Q: What surface does this antibody Fv cover on its target, a DUF47 family protein from Bacillus?

Target: MDDVVKMNQFLESDLRMAIVEVICIEELARMLVRAVHEGDSERAENAIRDIRKSHNELNRLRENKRKFSDAMKIMEQSQSLTELIEKLERMF

Starting Fv: VH: EVQLVQSGAEVKKPGSSVKVSCKASGYTFTDYYMHWVRQAPGQGLEWIGEIVPYDGSTKYNQKFKDRATLTVDKSTSTAYMELSSLRSEDTAVYYCARLFPGPSELILDVWGQGTLVTVSS VL: DIQMTQSPSSVSASVGDRVTITCKASQSIYPLLAWYQQKPGKSPKLLIYKANILHSGVPSRFSDSGSGTDFTLTISSLQPEDFATYFCQQRRNLPFTFGGGTKVEIK

Structure prediction before any mutation:
Amino acid sequence: MDDVVKMNQFLESDLRMAIVEVICIEELARMLVRAVHEGDSERAENAIRDIRKSHNELNRLRENKRKFSDAMKIMEQSQSLTELIEKLERMF
Amino acid sequence: EVQLVQSGAEVKKPGSSVKVSCKASGYTFTDYYMHWVRQAPGQGLEWIGEIVPYDGSTKYNQKFKDRATLTVDKSTSTAYMELSSLRSEDTAVYYCARLFPGPSELILDVWGQGTLVTVSS
Amino acid sequence: DIQMTQSPSSVSASVGDRVTITCKASQSIYPLLAWYQQKPGKSPKLLIYKANILHSGVPSRFSDSGSGTDFTLTISSLQPEDFATYFCQQRRNLPFTFGGGTKVEIK
């Protein structure tokens, strides 16, 4: 059983937002299919636009996890507080 | 039994601060987010903020961001909401409520009993 | 912020009546709305979330319907224990926002 929102993609503090966007994409996909079957081009285009918005939000949230992971690697590799501060300043 | 038990009613003067506690029991405290909501007498509900007990991160309603502080003590499974620079319009019942960040949930499913904060001169 | 407009502000009804409460969101939030019941002096109690998913222990006389921005809570046959104030809540974006409430009074 796949976890639709895998825990490793997102920070713990971002989980609510990520799950909101996944729920929205699931419902919008159903709406898109219905609109297509009914020949309702306006509803279909609106659904496509809204799916893109939700996908873009998920990408922003994944980026937060990536930035955190990169910062943690720098912290683990740094040998002094001064080196740590210099590396983090270049990164963020 | 899942419970959120809040501290007792408070009477405050304008310009002071209040700190309301919310003790959780019957569930794993760090698995849920904690939200704070208030209700002025005879009025609707107003969201104050959320705190993630796992890491302490917070988000605030912009209306309160300069005056509200949310914290947790994981060792006692207790959440706190502090509101500073109180004024009469802050008179309300303050609630804590938990939220599970999972695919089938995202609801405020358990609420504390409420804490009346009265601000009067 | 997403504004929630709830109507009516109050309704007076008899046991057995059908009661309908509406909420309108200022932007699309479907299906991320929840309905709460609040009795005097008590904290809110969740009734329905994710459009038509009743919370545990909620009687089947409660139902909702909705699309995009327009949502309806229906009590199909009002009971004496349903005297309360009802709120809708959008859970799409922070800040969470609530409707102004509907007080249901039993004649």

A: It covers a helical stretch from target Glu12 to Glu27, with several side chains gathered around target Arg16. Antibody residues are marked heavy or light, and each chain is numbered sequentially. Every structure and outcome here is computed, and none is measured. Each variant is compared with the template, the best design so far.

Q: Heavy Glu50 forms a salt bridge with target Arg16. Tell me if heavy E50K compromises binding.

A: Yes, predicted binding is severely compromised, and no reliable pose emerges. Lysine probably turns attraction to the arginine into repulsion.

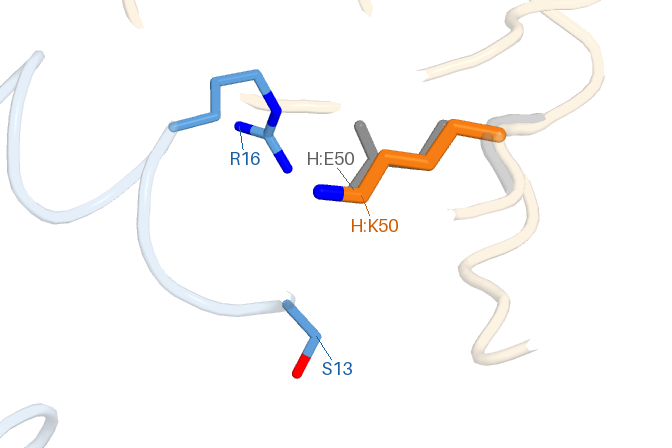
Heavy E50K is overlaid on the template's pose, with the old side chain gray, the new one orange, and target Ser13 and Arg16 blue. In every panel, a dashed line is a polar contact in that particular model; a bond that most other predictions lack is treated as absent in the text.

Q: Heavy Gly102 grazes target Ile19. What does heavy G102S do to affinity?

A: It raises predicted affinity, and this variant becomes the template. Serine also just grazes Ile19, so the contacts don't explain the gain.

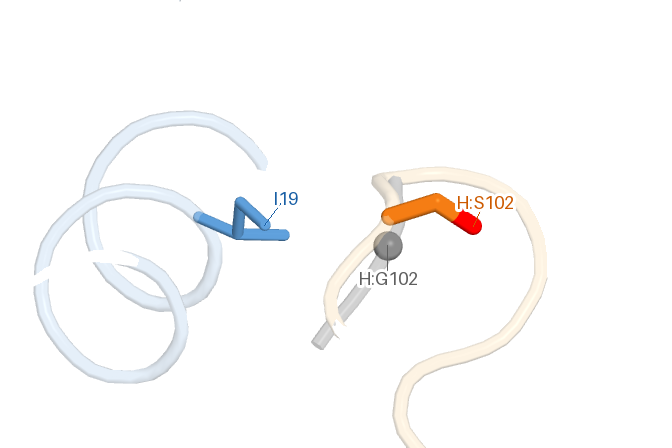
Heavy G102S is shown with target Ile19.

Q: Heavy Asp55 brushes target Glu12 and Ser13, and light Leu94 rests against target Arg16. Is heavy D55Y with light L94Q favourable or unfavourable?

A: Strongly unfavourable in the prediction, with no dependable pose. Tyrosine may crowd the interface, or glutamine may cover the arginine's hydrocarbon stem poorly, but their effects can't be separated.

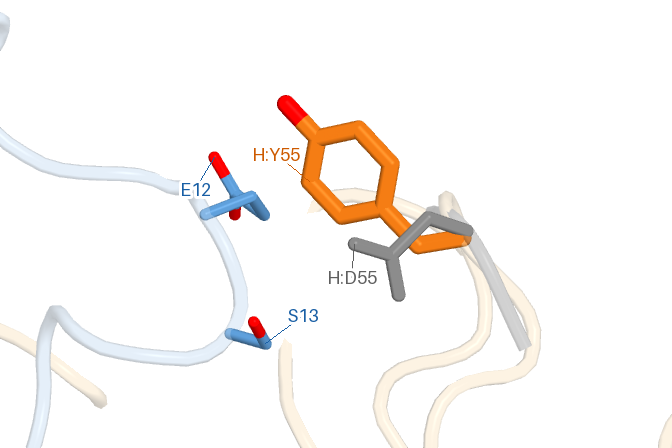
Heavy D55Y is overlaid on the template's pose beside target Glu12 and Ser13.

Q: Light Arg92 lies against target Val20 and Cys24 and pairs with target Glu21. Does light R92W compromise binding?

A: Yes, modelled binding is far worse, and the pose is uncertain. Tryptophan offers hydrophobic surface, but it likely can't replace a flexible stem ending in a positive charge.

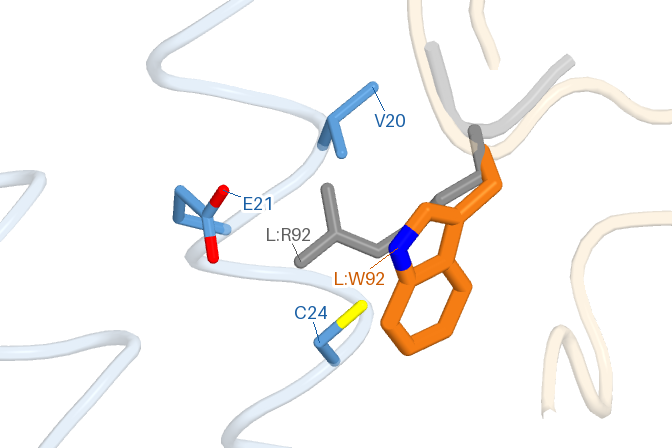
Light R92W is overlaid on the template's pose beside target Val20, Glu21 and Cys24.

Q: Heavy Pro101 contacts target Leu15, and light Arg91 skims target Val20. Tell me what heavy P101I with light R91E does to affinity.

A: Predicted affinity rises, and both mutations enter the template. Heavy Ile101 sits against target Arg16 and Ile19, while light Glu91 still only skims Val20. Light Lys50 gains contact with target Ile23 and light Phe96 with target Arg16. Heavy Tyr33 gains a hydrogen bond to the target Ser13 backbone, though heavy Pro103 leaves target Ile19. Fuller packing may explain the gain, but neither mutation can be credited alone.

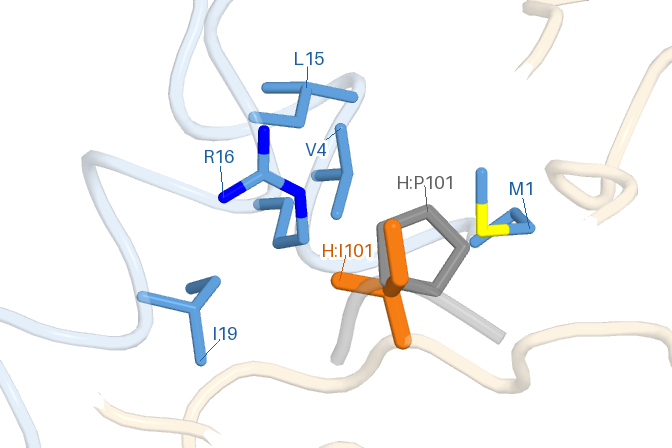
Heavy P101I is shown with target Leu15, Arg16 and Ile19.

Q: Heavy Glu105 only just reaches target Ile19 and Ile23. State whether heavy E105D is favourable or unfavourable.

A: Neither; it looks neutral in the prediction, so the template stays. Aspartate keeps the charge and the faint contacts, and heavy Tyr33 adds packing against target Ser13. Side-chain length seems to matter little here.

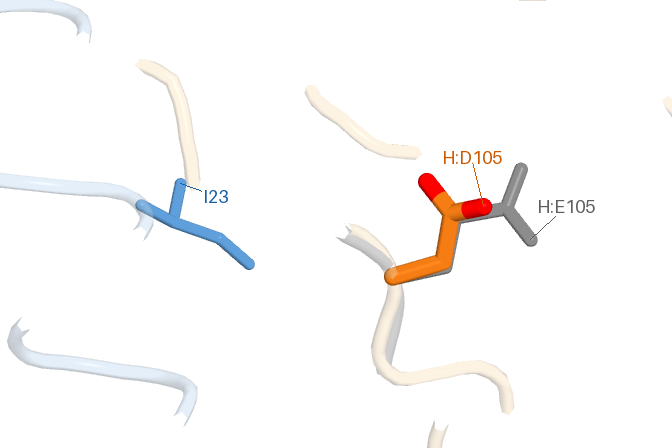
Heavy E105D is shown with target Ile23.

Q: Heavy Val52 nestles against target Glu12 and Ser13. Tell me if heavy V52T compromises binding.

A: Yes, predicted binding falls sharply. Threonine hardly reaches either residue. It resembles valine in shape but swaps a methyl for a hydroxyl, which is probably costly to bury here.

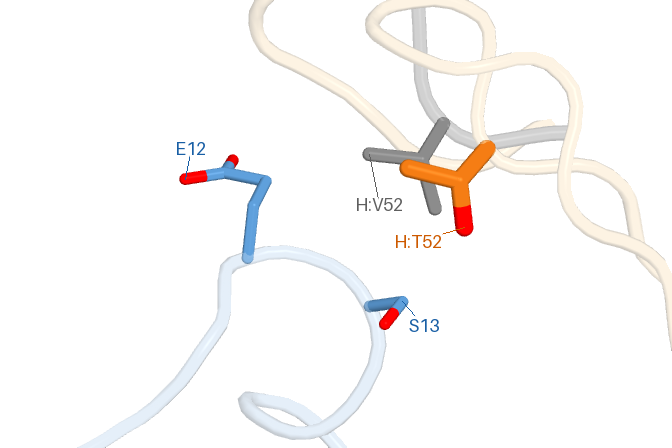
Heavy V52T is shown with target Glu12 and Ser13.

Q: Heavy Ser102 lightly touches target Ile19. What does the reversal, heavy S102G, do to affinity?

A: It raises computed affinity, so glycine returns to the template. It grazes target Asp3, Val5 and Ile19. Heavy Asp31 gains a salt bridge with target Lys6, heavy Tyr32 meets target Val4, and heavy Tyr33 packs against target Ser13, while light Leu32 loses target Val20.

Glycine may let the antibody settle against the target's N-terminal loop. Serine is preferred before heavy P101I and light R91E arrive, so the choice apparently depends on the surrounding residues.

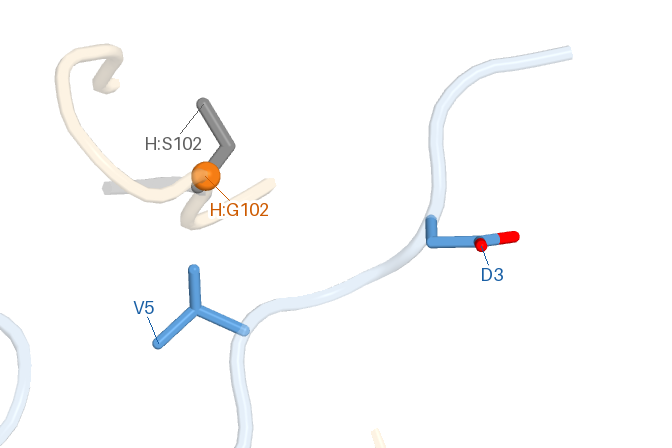
Heavy S102G is shown with target Asp3 and Val5.

Q: Heavy Asp55 brushes target Glu12 and Ser13, and heavy Leu99 leans on target Arg16. Is heavy D55P with heavy L99F favourable or unfavourable?

A: Very unfavourable, as modelled. Heavy Pro55 has no consistent target contact, and although heavy Phe99 still meets Arg16, the pose shifts. Heavy Asp31 loses target Lys6, heavy Tyr32 loses target Val4, and heavy Tyr33 loses its bond to the target Glu12 backbone. New contacts, including light Tyr30 with target Met31, don't compensate. Proline's rigidity, phenylalanine's bulk or both could be responsible.

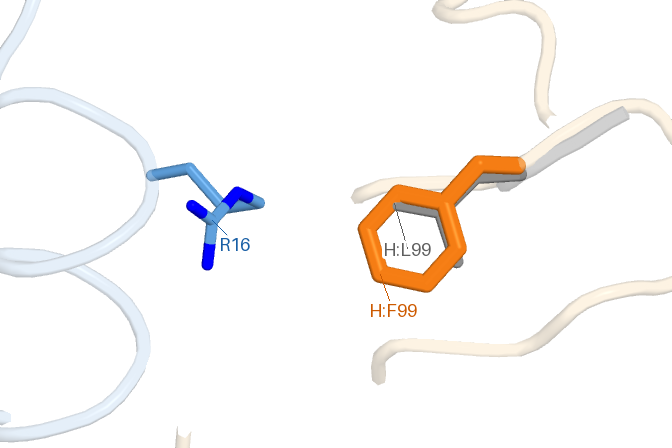
Heavy L99F is shown with target Arg16, with the template overlaid on the new pose.

Q: Heavy Gly102 sits just within reach of target Asp3, Val5 and Ile19. Does heavy G102D compromise binding?

A: Yes, binding is predicted to weaken. Aspartate grazes only Ile19. Light Leu32 regains target Val20, but heavy Asp31, Tyr32 and Phe100 lose target Lys6, Val4 and Asp3, respectively. An added side chain, here an acidic one near Asp3, plausibly displaces the target's loop.

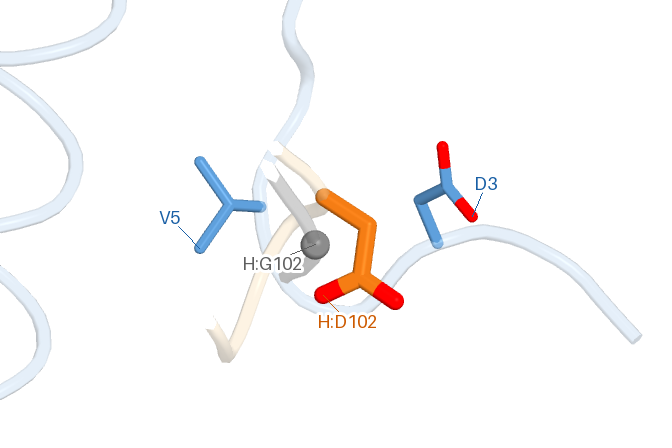
Heavy G102D is shown with target Asp3 and Val5.

Q: Heavy Ser104 hydrogen-bonds to target Glu26, and heavy Glu105 skims target Ile19 and Ile23. Tell me what heavy S104R with heavy E105D does to affinity.

A: It leaves predicted affinity about unchanged, and neither mutation is kept. Heavy Arg104 lies against Glu26 and forms a salt bridge, while heavy Asp105 keeps the same faint contacts. The bridge may only repay the cost of ordering and desolvating a long side chain.

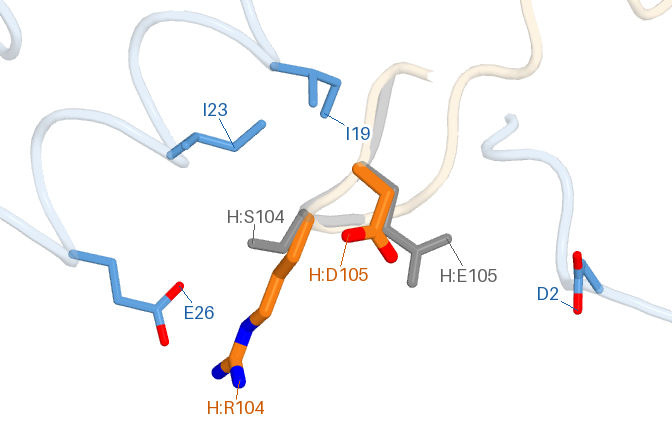
Heavy S104R and E105D are shown with target Asp2, Ile19, Ile23 and Glu26.

Q: Light Leu94 rests against target Arg16. State whether light L94R is favourable or unfavourable.

A: Unfavourable for predicted binding. The new arginine contacts target Met17 instead, and heavy Lys59 loses that methionine, though light Leu32 picks up target Val20. Like charges probably steer it away from Arg16, which loses its nonpolar neighbour.

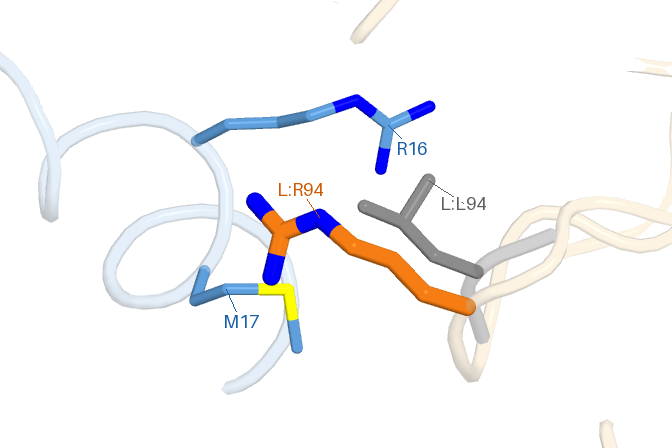
Light L94R is shown with target Arg16 and Met17.

Q: Heavy Tyr33 hydrogen-bonds to the backbone of target Glu12, Ser13, Leu15 and Arg16, and lies against Ser13 and Arg16. Heavy Ile101 contacts target Leu15, Arg16 and Ile19 and shares a backbone hydrogen bond with target Val5. Does heavy Y33F with heavy I101P compromise binding?

A: Yes, weaker binding is expected. Heavy Phe33 touches Leu15 and Arg16 but has no hydroxyl for those hydrogen bonds. Heavy Pro101 keeps the Val5 bond but trades its helix contacts for target Val4. Light Phe96 also loses target Arg16. Either mutation could account for the decline.

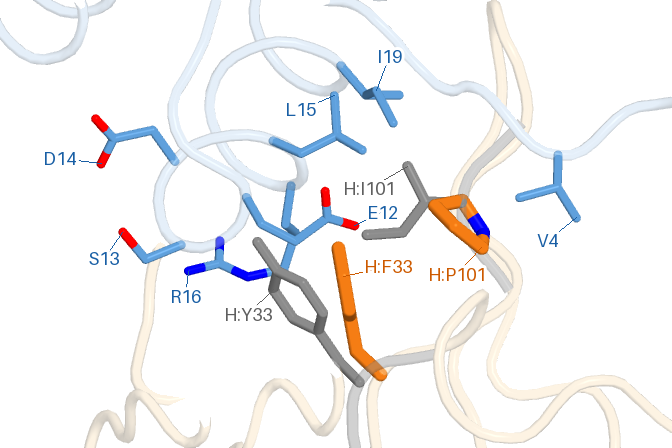
Heavy Y33F and I101P are shown with target Val4, Glu12 through Arg16, and Ile19.

Q: Heavy Tyr54 lies against target Glu12, and light Phe96 against target Arg16. What does heavy Y54W with light F96R do to affinity?

A: It lowers modelled affinity. Heavy Trp54 keeps the Glu12 contact, whereas light Arg96 scarcely reaches Arg16, against which heavy Glu50 now packs. Replacing a ring with a positive charge beside that arginine is a plausible cause, though the tryptophan may contribute.

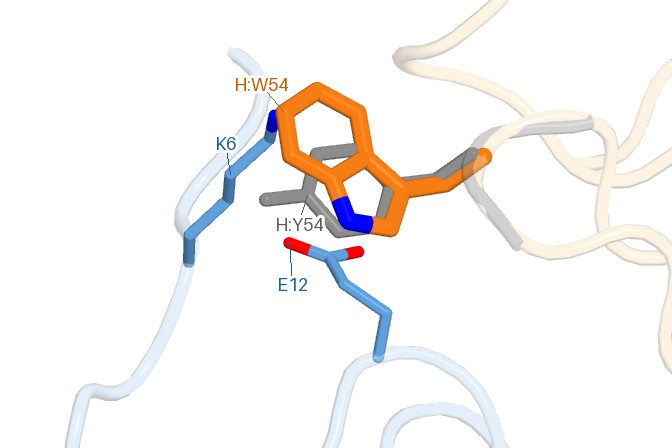
Heavy Y54W is shown with target Lys6 and Glu12.

Q: Heavy Ser57 makes glancing contact with target Ser13. Is heavy S57Q favourable or unfavourable?

A: Neither; predicted binding is about the same, and the template stays. Glutamine lies more fully against Ser13, but the extra contact apparently adds little.

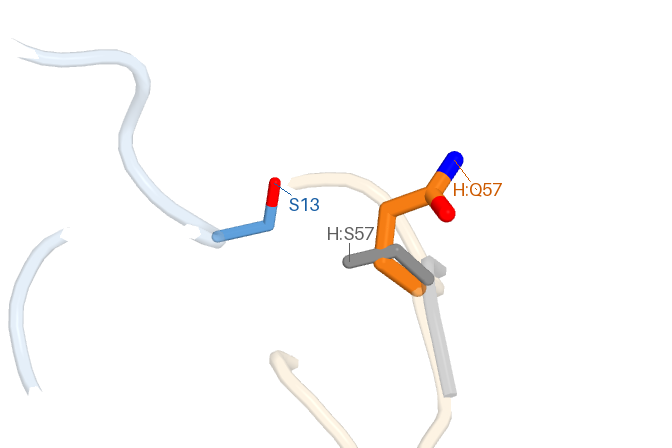
Heavy S57Q is shown with target Ser13.

Q: Which design is best overall?

A: The template carrying heavy P101I and light R91E, with heavy Gly102 restored. It is predicted to bind far better than the start, and its interface is modelled with confidence.

Final Fv: VH: EVQLVQSGAEVKKPGSSVKVSCKASGYTFTDYYMHWVRQAPGQGLEWIGEIVPYDGSTKYNQKFKDRATLTVDKSTSTAYMELSSLRSEDTAVYYCARLFIGPSELILDVWGQGTLVTVSS VL: DIQMTQSPSSVSASVGDRVTITCKASQSIYPLLAWYQQKPGKSPKLLIYKANILHSGVPSRFSDSGSGTDFTLTISSLQPEDFATYFCQQERNLPFTFGGGTKVEIK

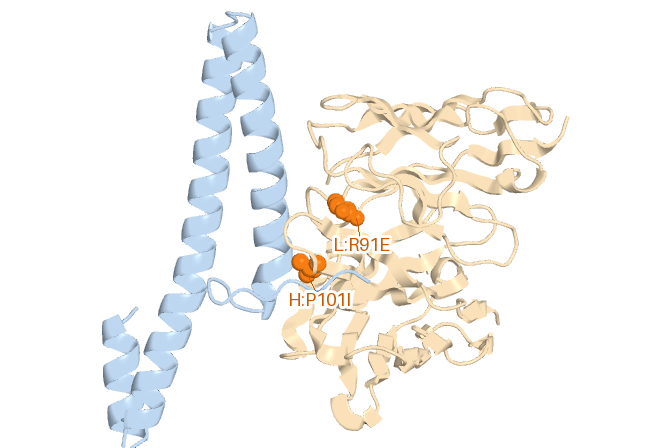
The whole final complex shows the target in pale blue and the antibody in pale orange, with the side chains changed by heavy P101I and light R91E as orange spheres.

Q: What does this target want from a binder?

A: The predictions favour enclosing target Arg16 with an acid, heavy Glu50, and nonpolar side chains: heavy Leu99, Ile101 and Leu106, and light Leu94 and Phe96. Nearby, they favour the hydroxyl of heavy Tyr33 for bonding to the target backbone, and the small, nonpolar heavy Val52. Further along the helix, light Arg92 supplies both packing and a positive partner for target Glu21. In the final setting, glycine at heavy 102 goes with added contact to the target's N-terminal loop.

They disfavour new positive charges around target Arg16, a hydroxyl at heavy 52, tryptophan at light 92 and aspartate at heavy 102. Longer side chains at heavy 57 and 104 add contact without a clear predicted gain.